Engineer: The target is a DNA cytosine methyltransferase, or possibly one domain of it: MKSLKVLIGCATSCVALDAFLARGHDAWQCDLLHADKPTNRHIQDDIRNVLGWGWDLLLVSNPPCTRLCNSGVRWLTKPPTGRTLAEMWADLDKGADLFSDCLNAPIPHVAVENPVMHKHARERIRNWIKPQIVQPWWFGDPAFKATGLYLRNLPDLVPTNKLTPPRPGTDDHKRWSAIHRAPPGPDRWKFRSKTFAGMAAAWADQFGSWAAEHTGEAA

The starting binder is a nanobody, numbered sequentially along its chain: QVQLVESGGGLVQAGGSLRLSCAASGSTFSINSMGWYRQAPGKERELVAAINRGGTAKYYADSVKGRFTISRDNAKNTVYLQMNSLKPEDTAVYYCAAFDYRKMYQYWGQGTQVTVSS

Co-folded model of the target and the binder:
């Protein structure tokens, strides 16, 4: 299988990075923050500054734009204390611009991960496309986290280890829902942005194989 | 419109050095990344080195790490590739590239030949 140049954006955990490296790809991770563990394959910079570095595959893991998600839509009409309405709409525009820059990057194969968007966010995404909605439990991770995958020139993911989700009201259902119950605090974003190992393996296997077979093809 | 002009290519013996230069001109305000690619006969074009606007983040292909150094002079809109300890495997046409983040577009130079004789 051909080795690809892979950029994993908005990520510090190295979970996806390691999955692509293990499969022989020339993979790099990029975030404004430093990596969670030692690696010589982490670029500490704005992802826009590295999009032009000749990547075969771009995977952006939950870009830092909380104003795109349904959970934040109320702040566009009644802002939190200390913020103006204009500031909240400007934050939406910035998040939509970053998402759009990633989605429309001049890279043959692109996947951008994001939660379900509200209508104001969708309207601001240049060349918006309908995402595939996936769950970690499709890939053997016993967790609920509905994830939108916005794909350019990539196939929908196929489940690799589909678990049986527990019924509501059970202890297992509560355990699988833990990411939604992350405590308030400065580290809450880490819990909510977790990269699951099974899904990262599916990205590396399925997106990696597709891109290697379709090198030089545009969508 | 952005134009990229490479210079500094040529013939050199194995173990020698060359310095490539690439000057960017035109509407360069939104160029936020520059780099060098190479293409040997029968091979695909590959990224050799890249540098961000601030010069604080750099990329090197494994095959050149420790031997090649990328740098830039933003006042001159110029990127350089210092190539040391050259090997015959480094023989290729070297292309300058610049990325415009507003247009999401990659500009290319015309290329300069580097030939490393054994």
């Amino acid at each position: 299988m051909k080795s690809l140049k892979v950029l994993i954006g908005c990520a510090t955990s190295c979970v996806a990075l390691d999955a692509f490296l293990a499969r022989g790809h020339d993979a790099w991770q990029c975030d404004l923050l430093h990596a969670d563990k030692p690696t010589n394959r982490h670029i500490q910079d704005d992802i826009r500054n590295v999009l032009g570095w000749g990547w075969d595959l771009l995977l952006v893991s939950n870009p830092p734009c909380t104003r795109l998600c349904n959970s934040g839509v109320r702040w566009l009409t009644k802002p939190p204390t200390g913020r103006t309405l204009a500031e909240m709409w400007a934050d939406l525009d910035k998040g939509a611009d970053l998402f759009s820059d990633c989605l429309n990057a001049p890279i043959p194969h692109v996947a951008v991960e994001n939660p379900v968007m509200h209508k104001h966010a969708r309207e601001r995404i240049r060349n918006w496309i309908k995402p595939q909605i996936v769950q970690p439990w499709w890939f053997g991770d016993p967790a609920f986290k509905a994830t939108g995958l916005y794909l350019r020139n990539l196939p929908d993911l196929v489940p690799t280890n589909k678990l049986t989700p527990p019924r509501p009201g059970t202890d297992d259902h509560k355990r699988w829902s833990a990411i939604h119950r992350a405590p308030p605090g400065p580290d809450r974003w880490k819990f909510r942005s977790k990269t699951f190992a099974g899904m990262a393996a599916a990205w590396a296997d399925q997106f990696g194989s597709w891109a290697a077979e379709h090198t030089g093809e545009a969508a | 419109q952005v134009q990229l002009v490479e210079s500094g290519g040529g013939l050199v013996q194995a173990g020698g050095s060359l310095r490539l230069s690439c000057a960017a001109s035109g509407s360069t305000f939104s160029i936020n990344s520059m780099g060098w690619y190479r293409q040997a006969p029968g091979k695909e074009r590959e990224l050799v080195a890249a540098i961000n606007r601030g010069g604080t983040a750099k990329y090197y292909a494994d095959s050149v790490k420790g031997r090649f150094t990328i740098s830039r002079d933003n006042a001159k809109n110029t990127v350089y590739l210092q190539m040391n300890s050259l090997k015959p495997e480094d023989t290729a046409v070297y292309y300058c590239a610049a990325f415009d983040y507003r247009k999401m577009y990659q500009y290319w130079g015309q290329g300069t030949q580097v030939t490393v004789s054994s």

Where does it sit?

Analyst: On a patch of helix, strand and loop around target W53. The structures and binding outcomes here are all computed, with nothing measured. Each round alters the baseline, the best design so far, and only improvements carry forward.

Engineer: Binder S33 in CDR1 hydrogen-bonds to target W53, and A50 in CDR2 rests against it. Hypothetically, would S33N with A50V make binding worse or better?

Analyst: Far worse, by prediction. No reliable pose emerges. Both substitutions add bulk beside the same tryptophan, so crowding is plausible, though neither can be blamed alone.

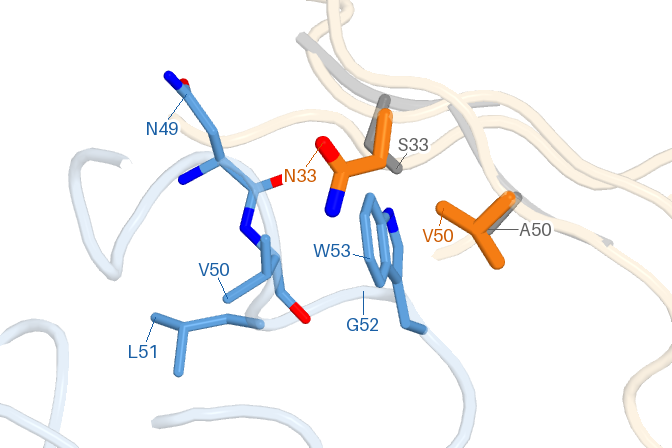
S33N and A50V overlaid on the earlier pose near target W53, with old side chains gray, new ones orange and target residues blue. In every panel, a dashed line is a polar contact in that particular model; the text goes by what most predictions agree on, which may be fewer bonds.

Engineer: Binder Y59 hydrogen-bonds to target D26 and lies against W28 and W53. In CDR3, F99 touches target L51, G52 and P106, while M104 touches target D101, A105 and P106. Are Y59E, F99M and M104I together deleterious?

Analyst: Yes, severely so in the prediction, which cannot place the binder with confidence. Two aromatic rings are lost, and the glutamate may be repelled by target D26.

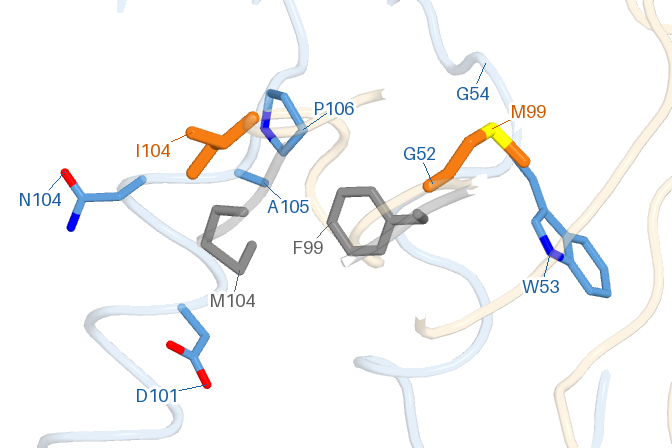
F99M and M104I superimposed on the earlier pose, near target G52, D101 and P106.

Engineer: Binder I51 only grazes target W53, S33 hydrogen-bonds to it, and F99 covers the neighbouring loop residues. Do S33I, I51L and F99S tend to improve or spoil binding?

Analyst: They are predicted to spoil it badly, leaving the pose uncertain. Isoleucine lacks the hydrogen-bonding hydroxyl, and serine at 99 probably leaves hydrophobic target L51 and P106 uncovered.

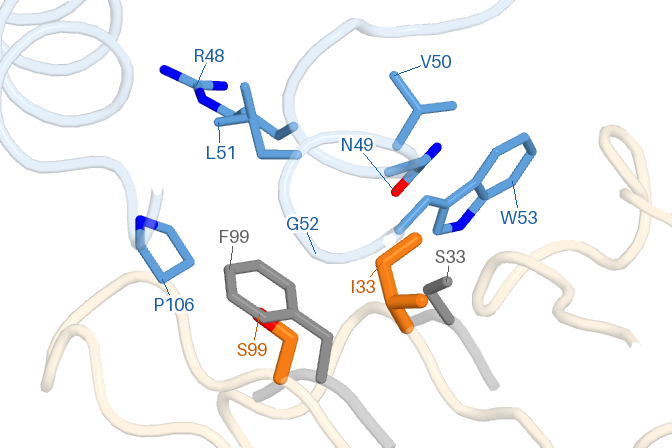
F99S and S33I with target L51, W53 and P106.

Engineer: Binder N32 hydrogen-bonds to target N49 and the R48 backbone. Is N32Q, with I51V and F99Y at the positions just discussed, an upgrade over the baseline?

Analyst: No, it's a large predicted downgrade, without a dependable pose. Glutamine may overreach its partners, or the tyrosine hydroxyl may fit poorly against a largely nonpolar patch.

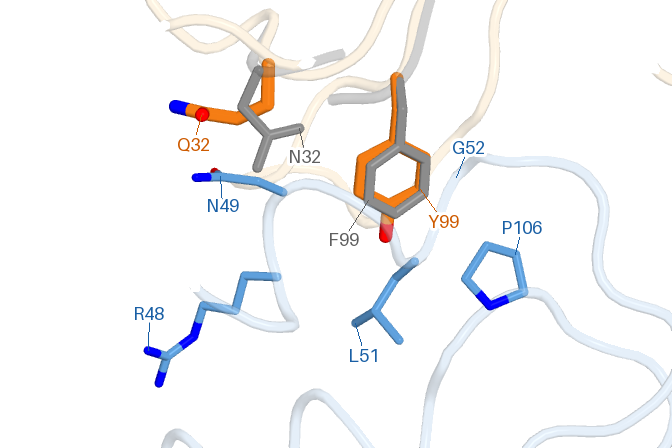
F99Y and N32Q placed on the earlier pose, beside target R48, N49, L51 and P106.

Engineer: Binder N32 still meets target R48 and N49, and F99 meets target L51, G52 and P106. Would N32D with F99W make binding worse or better?

Analyst: Far better, as modelled, and both enter the baseline. W99 keeps the phenylalanine's contacts, reaches target N49 and hydrogen-bonds to the R48 backbone. Binder D32 loses the asparagine's hydrogen bonds but still leans on N49. Binder S33 gains packing against target W53 and a bond to the N49 backbone, while M104 loses target A105. Tryptophan's broader ring and NH donor could explain the gain, but its share cannot be separated from the aspartate's.

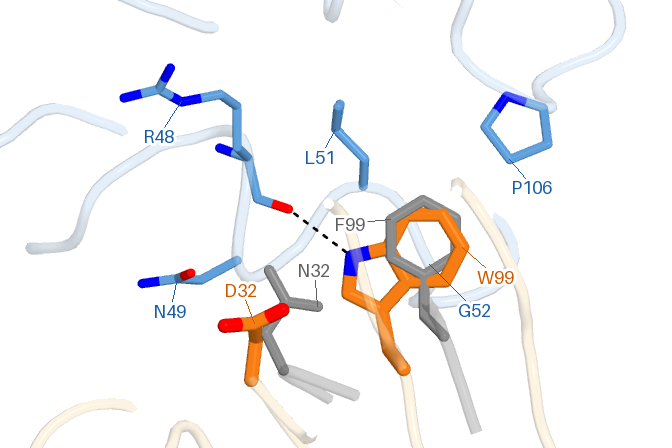
F99W and N32D among target R48, N49, L51, G52 and P106.

Engineer: Binder T56 brushes target Q44, and Q106 hydrogen-bonds to the target G52 backbone. Is T56Q with Q106H deleterious?

Analyst: No, it is predicted to be about neutral, so neither is kept. Q56 bonds to the Q44 backbone, and H106 retains the G52 bond and adds packing there. Binder L47 loses contact with target K5, which may offset those additions.

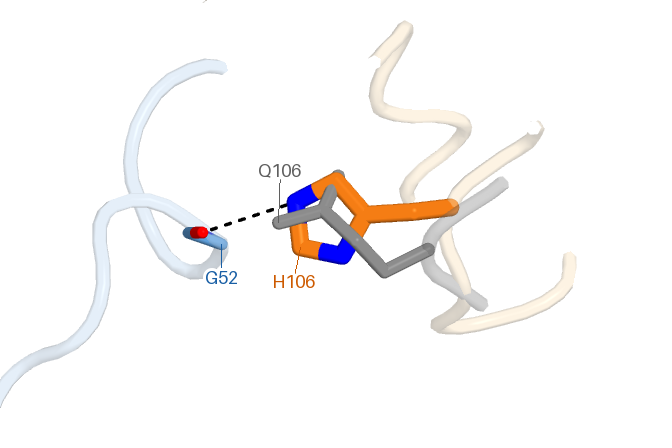
Q106H beside target G52.

Engineer: Binder N52 hydrogen-bonds to target D45, Y59 engages target K5, D26, W28 and W53, and Y101 lies against target R48. Do N52L, Y59E and Y101I improve or spoil binding?

Analyst: They are expected to spoil it greatly. The binder adopts a different pose with only glancing contacts from the new residues: L52 to target K94, E59 to target T84 and A86, and I101 to target L32, P64 and K94. Losing two rings and the donors to both aspartates probably undermines the original arrangement.

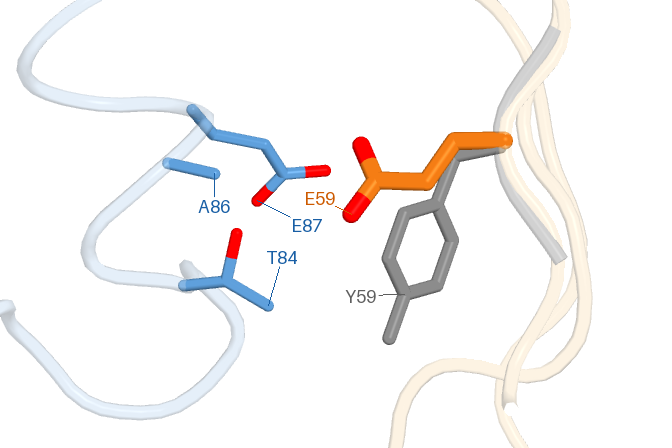
Y59E with the old binder overlaid on the new pose, near target T84, A86 and E87.

Engineer: Binder S33 bonds to target W53 and the N49 backbone, and Y101 touches target R48. Is S33R with Y101R an upgrade?

Analyst: No, the computed result is a steep downgrade, with no trustworthy placement. Arginine is probably too large for the serine's space, and at 101 it would bring positive charge near target R48.

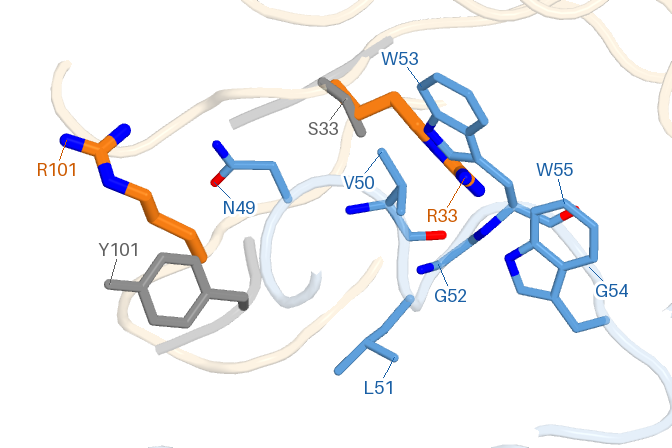
S33R and Y101R on the earlier pose, with target N49 through W55.

Engineer: Besides those S33 bonds, binder Q106 holds the target G52 backbone. Would S33I with Q106S make binding worse or better?

Analyst: Much worse, according to the prediction, and the pose is unresolved. Isoleucine puts branched, nonpolar bulk where a hydroxyl fitted, and serine at 106 may be too short to reach G52.

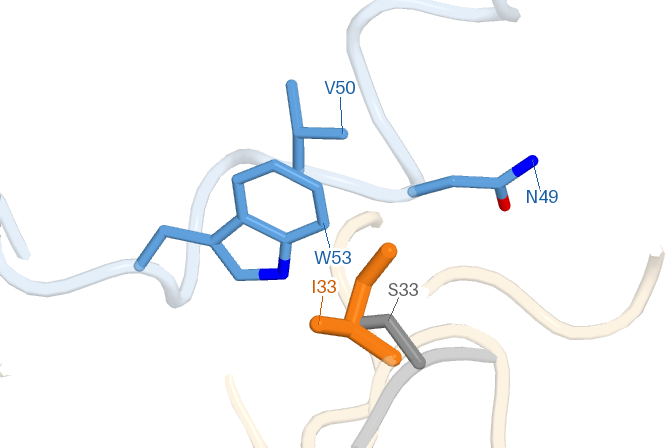
S33I superimposed on the earlier pose beside target N49, V50 and W53.

Engineer: Binder D32 rests on target N49, and Y59 spans target K5, D26, W28 and W53. Is D32T with Y59H deleterious?

Analyst: Yes, it is predicted to be strongly deleterious, with no convincing complex. Histidine may be too short to cover both tryptophans and reach D26, though threonine's branching could also matter.

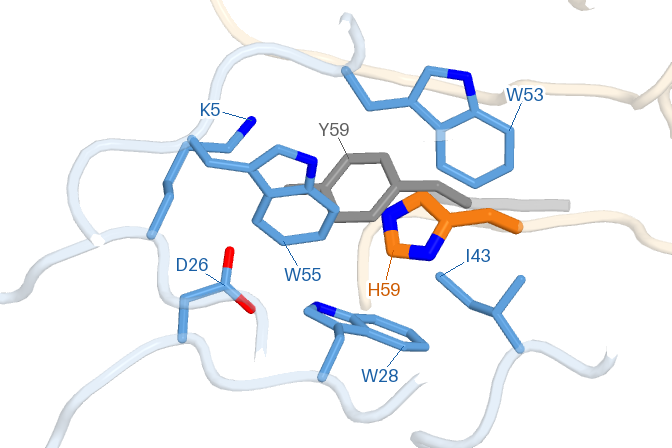
Y59H among target K5, D26, W28 and W53.

Engineer: Binder S33 sits snugly against target W53, which I51 only skims. Does S33N with I51D tend to improve or spoil binding?

Analyst: It spoils modelled binding severely, and no pose is secure. Asparagine is polar, so size may matter at 33 too. However, position 51 usually faces into a nanobody's fold, where aspartate could destabilize CDR2.

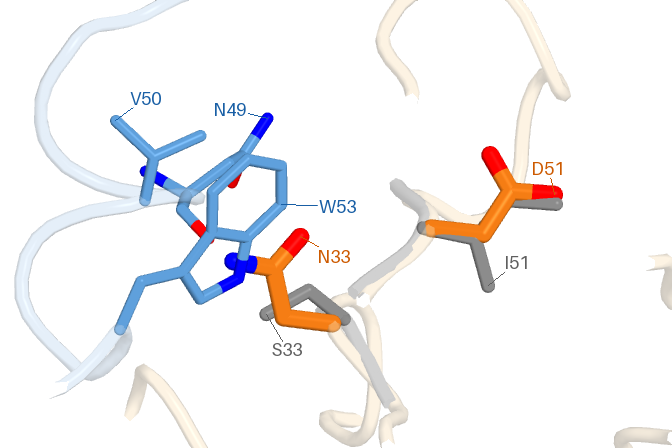
S33N and I51D overlaid on the earlier pose near target N49, V50 and W53.

Engineer: Binder D32 touches target N49, and N52 hydrogen-bonds to target D45. Is D32N with N52R an upgrade?

Analyst: No, it's a major predicted downgrade, lacking a reliable pose. The starting design accommodates N32, so suspicion falls on R52. Although its charge complements D45, arginine may be too long for the gap.

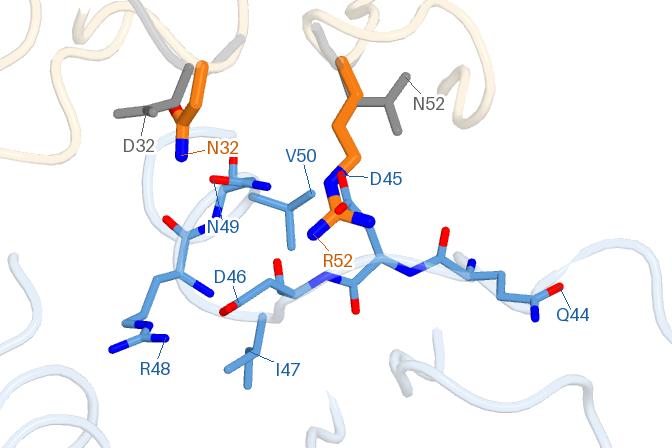
N52R and D32N on the earlier pose, near target D45, R48 and N49.

Engineer: Binder G54 and D100 make no lasting target contact, while Y101 leans on target R48. Would G54S, D100E and Y101S make binding worse or better?

Analyst: Better, by prediction, and all three join the baseline. Binder S54 and E100 still lack steady contacts, S101 still touches R48, and M104 gains packing against target L51. The ring at 101 appears dispensable, but the contacts do not clearly explain the gain or single out a substitution.

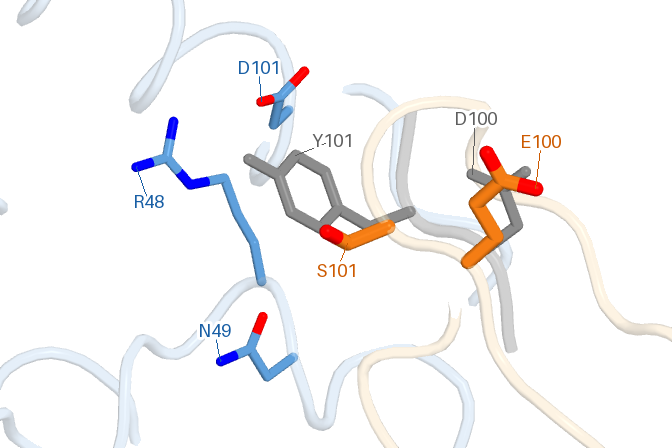
Y101S and D100E with target R48, N49 and D101.

Engineer: Binder D32 lies against target N49, and T56 just reaches target Q44. Is D32Y with T56I deleterious?

Analyst: Yes, the predicted loss is large. Neither new residue holds a steady target contact, although binder N52 now touches target W53. Tyrosine may not fit beside N49, but the isoleucine could contribute.

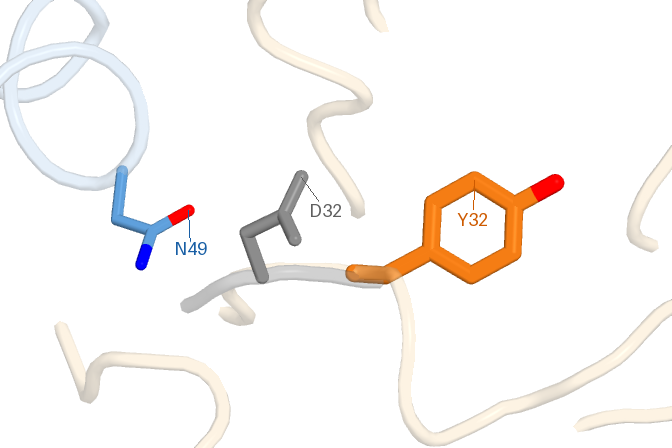
D32Y with target N49.

Engineer: Binder R102 has no persistent target contact, unlike D32 on target N49. Does D32Y with R102G improve or spoil binding?

Analyst: It is expected to spoil it badly, with the placement left in doubt. D32Y is shared with the previous round, strengthening the case against bulk there, though glycine might also loosen CDR3.

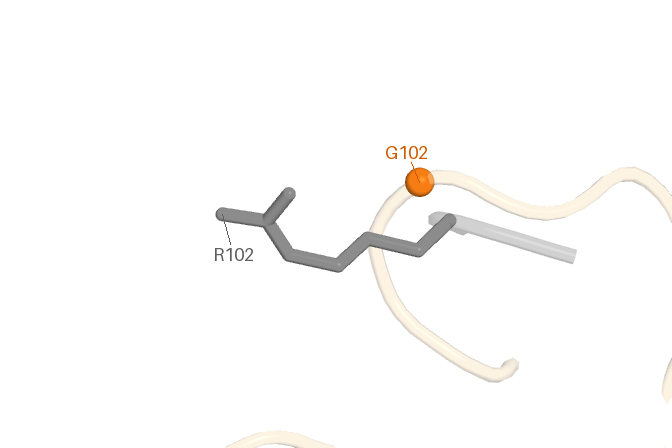
R102G overlaid on the earlier pose, with no target residue near enough to draw.

Engineer: Binder A50 presses on target W53, I51 grazes it, and S101 touches target R48. Are A50L, I51A and S101K an upgrade?

Analyst: No, they're a sharp computed downgrade, yielding no credible pose. Leucine may crowd W53, alanine may hollow out the binder's core, and lysine may repel R48.

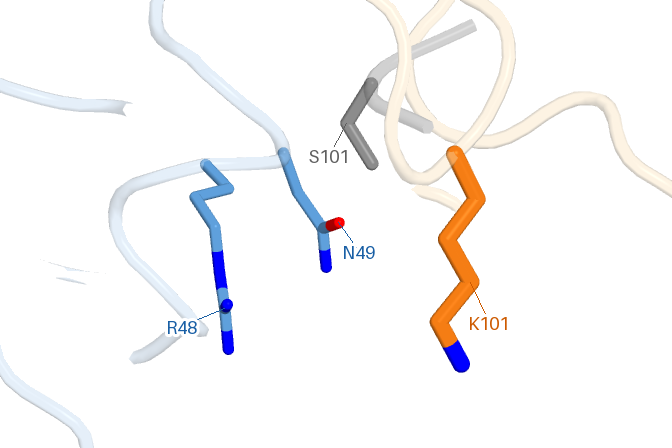
S101K placed on the earlier pose beside target R48 and N49.

Engineer: Which design is best overall?

Analyst: The one carrying N32D, G54S, F99W, D100E and Y101S, predicted to bind far better than the start: QVQLVESGGGLVQAGGSLRLSCAASGSTFSIDSMGWYRQAPGKERELVAAINRSGTAKYYADSVKGRFTISRDNAKNTVYLQMNSLKPEDTAVYYCAAWESRKMYQYWGQGTQVTVSS

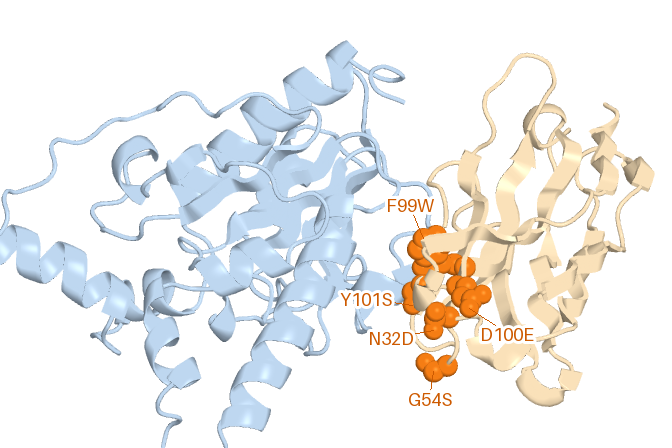
The final complex, with the target pale blue, the binder pale orange and side chains that differ from the start as orange spheres.

Engineer: What does this target want from a binder?

Analyst: The predictions favor small residues, binder S33 and A50, against target W53, flanked by aromatics that also donate hydrogen bonds. Binder Y59 covers target W28 and W53 while bonding to D26, and binder W99 covers target N49, L51, G52 and P106 while bonding to the R48 backbone. Compact polar residues suit the edge: binder D32, N52 and S101 meet target N49, D45 and R48 respectively. Binder Y37 and Q106 hold the target G52 backbone, with histidine apparently tolerated at 106.

Because the substitutions come in groups, rules for single positions remain inferences. The predictions argue against enlarging binder 32, 33, 50 or 52, losing tyrosine at 59 or tryptophan at 99, disturbing I51, and putting positive charge beside target R48.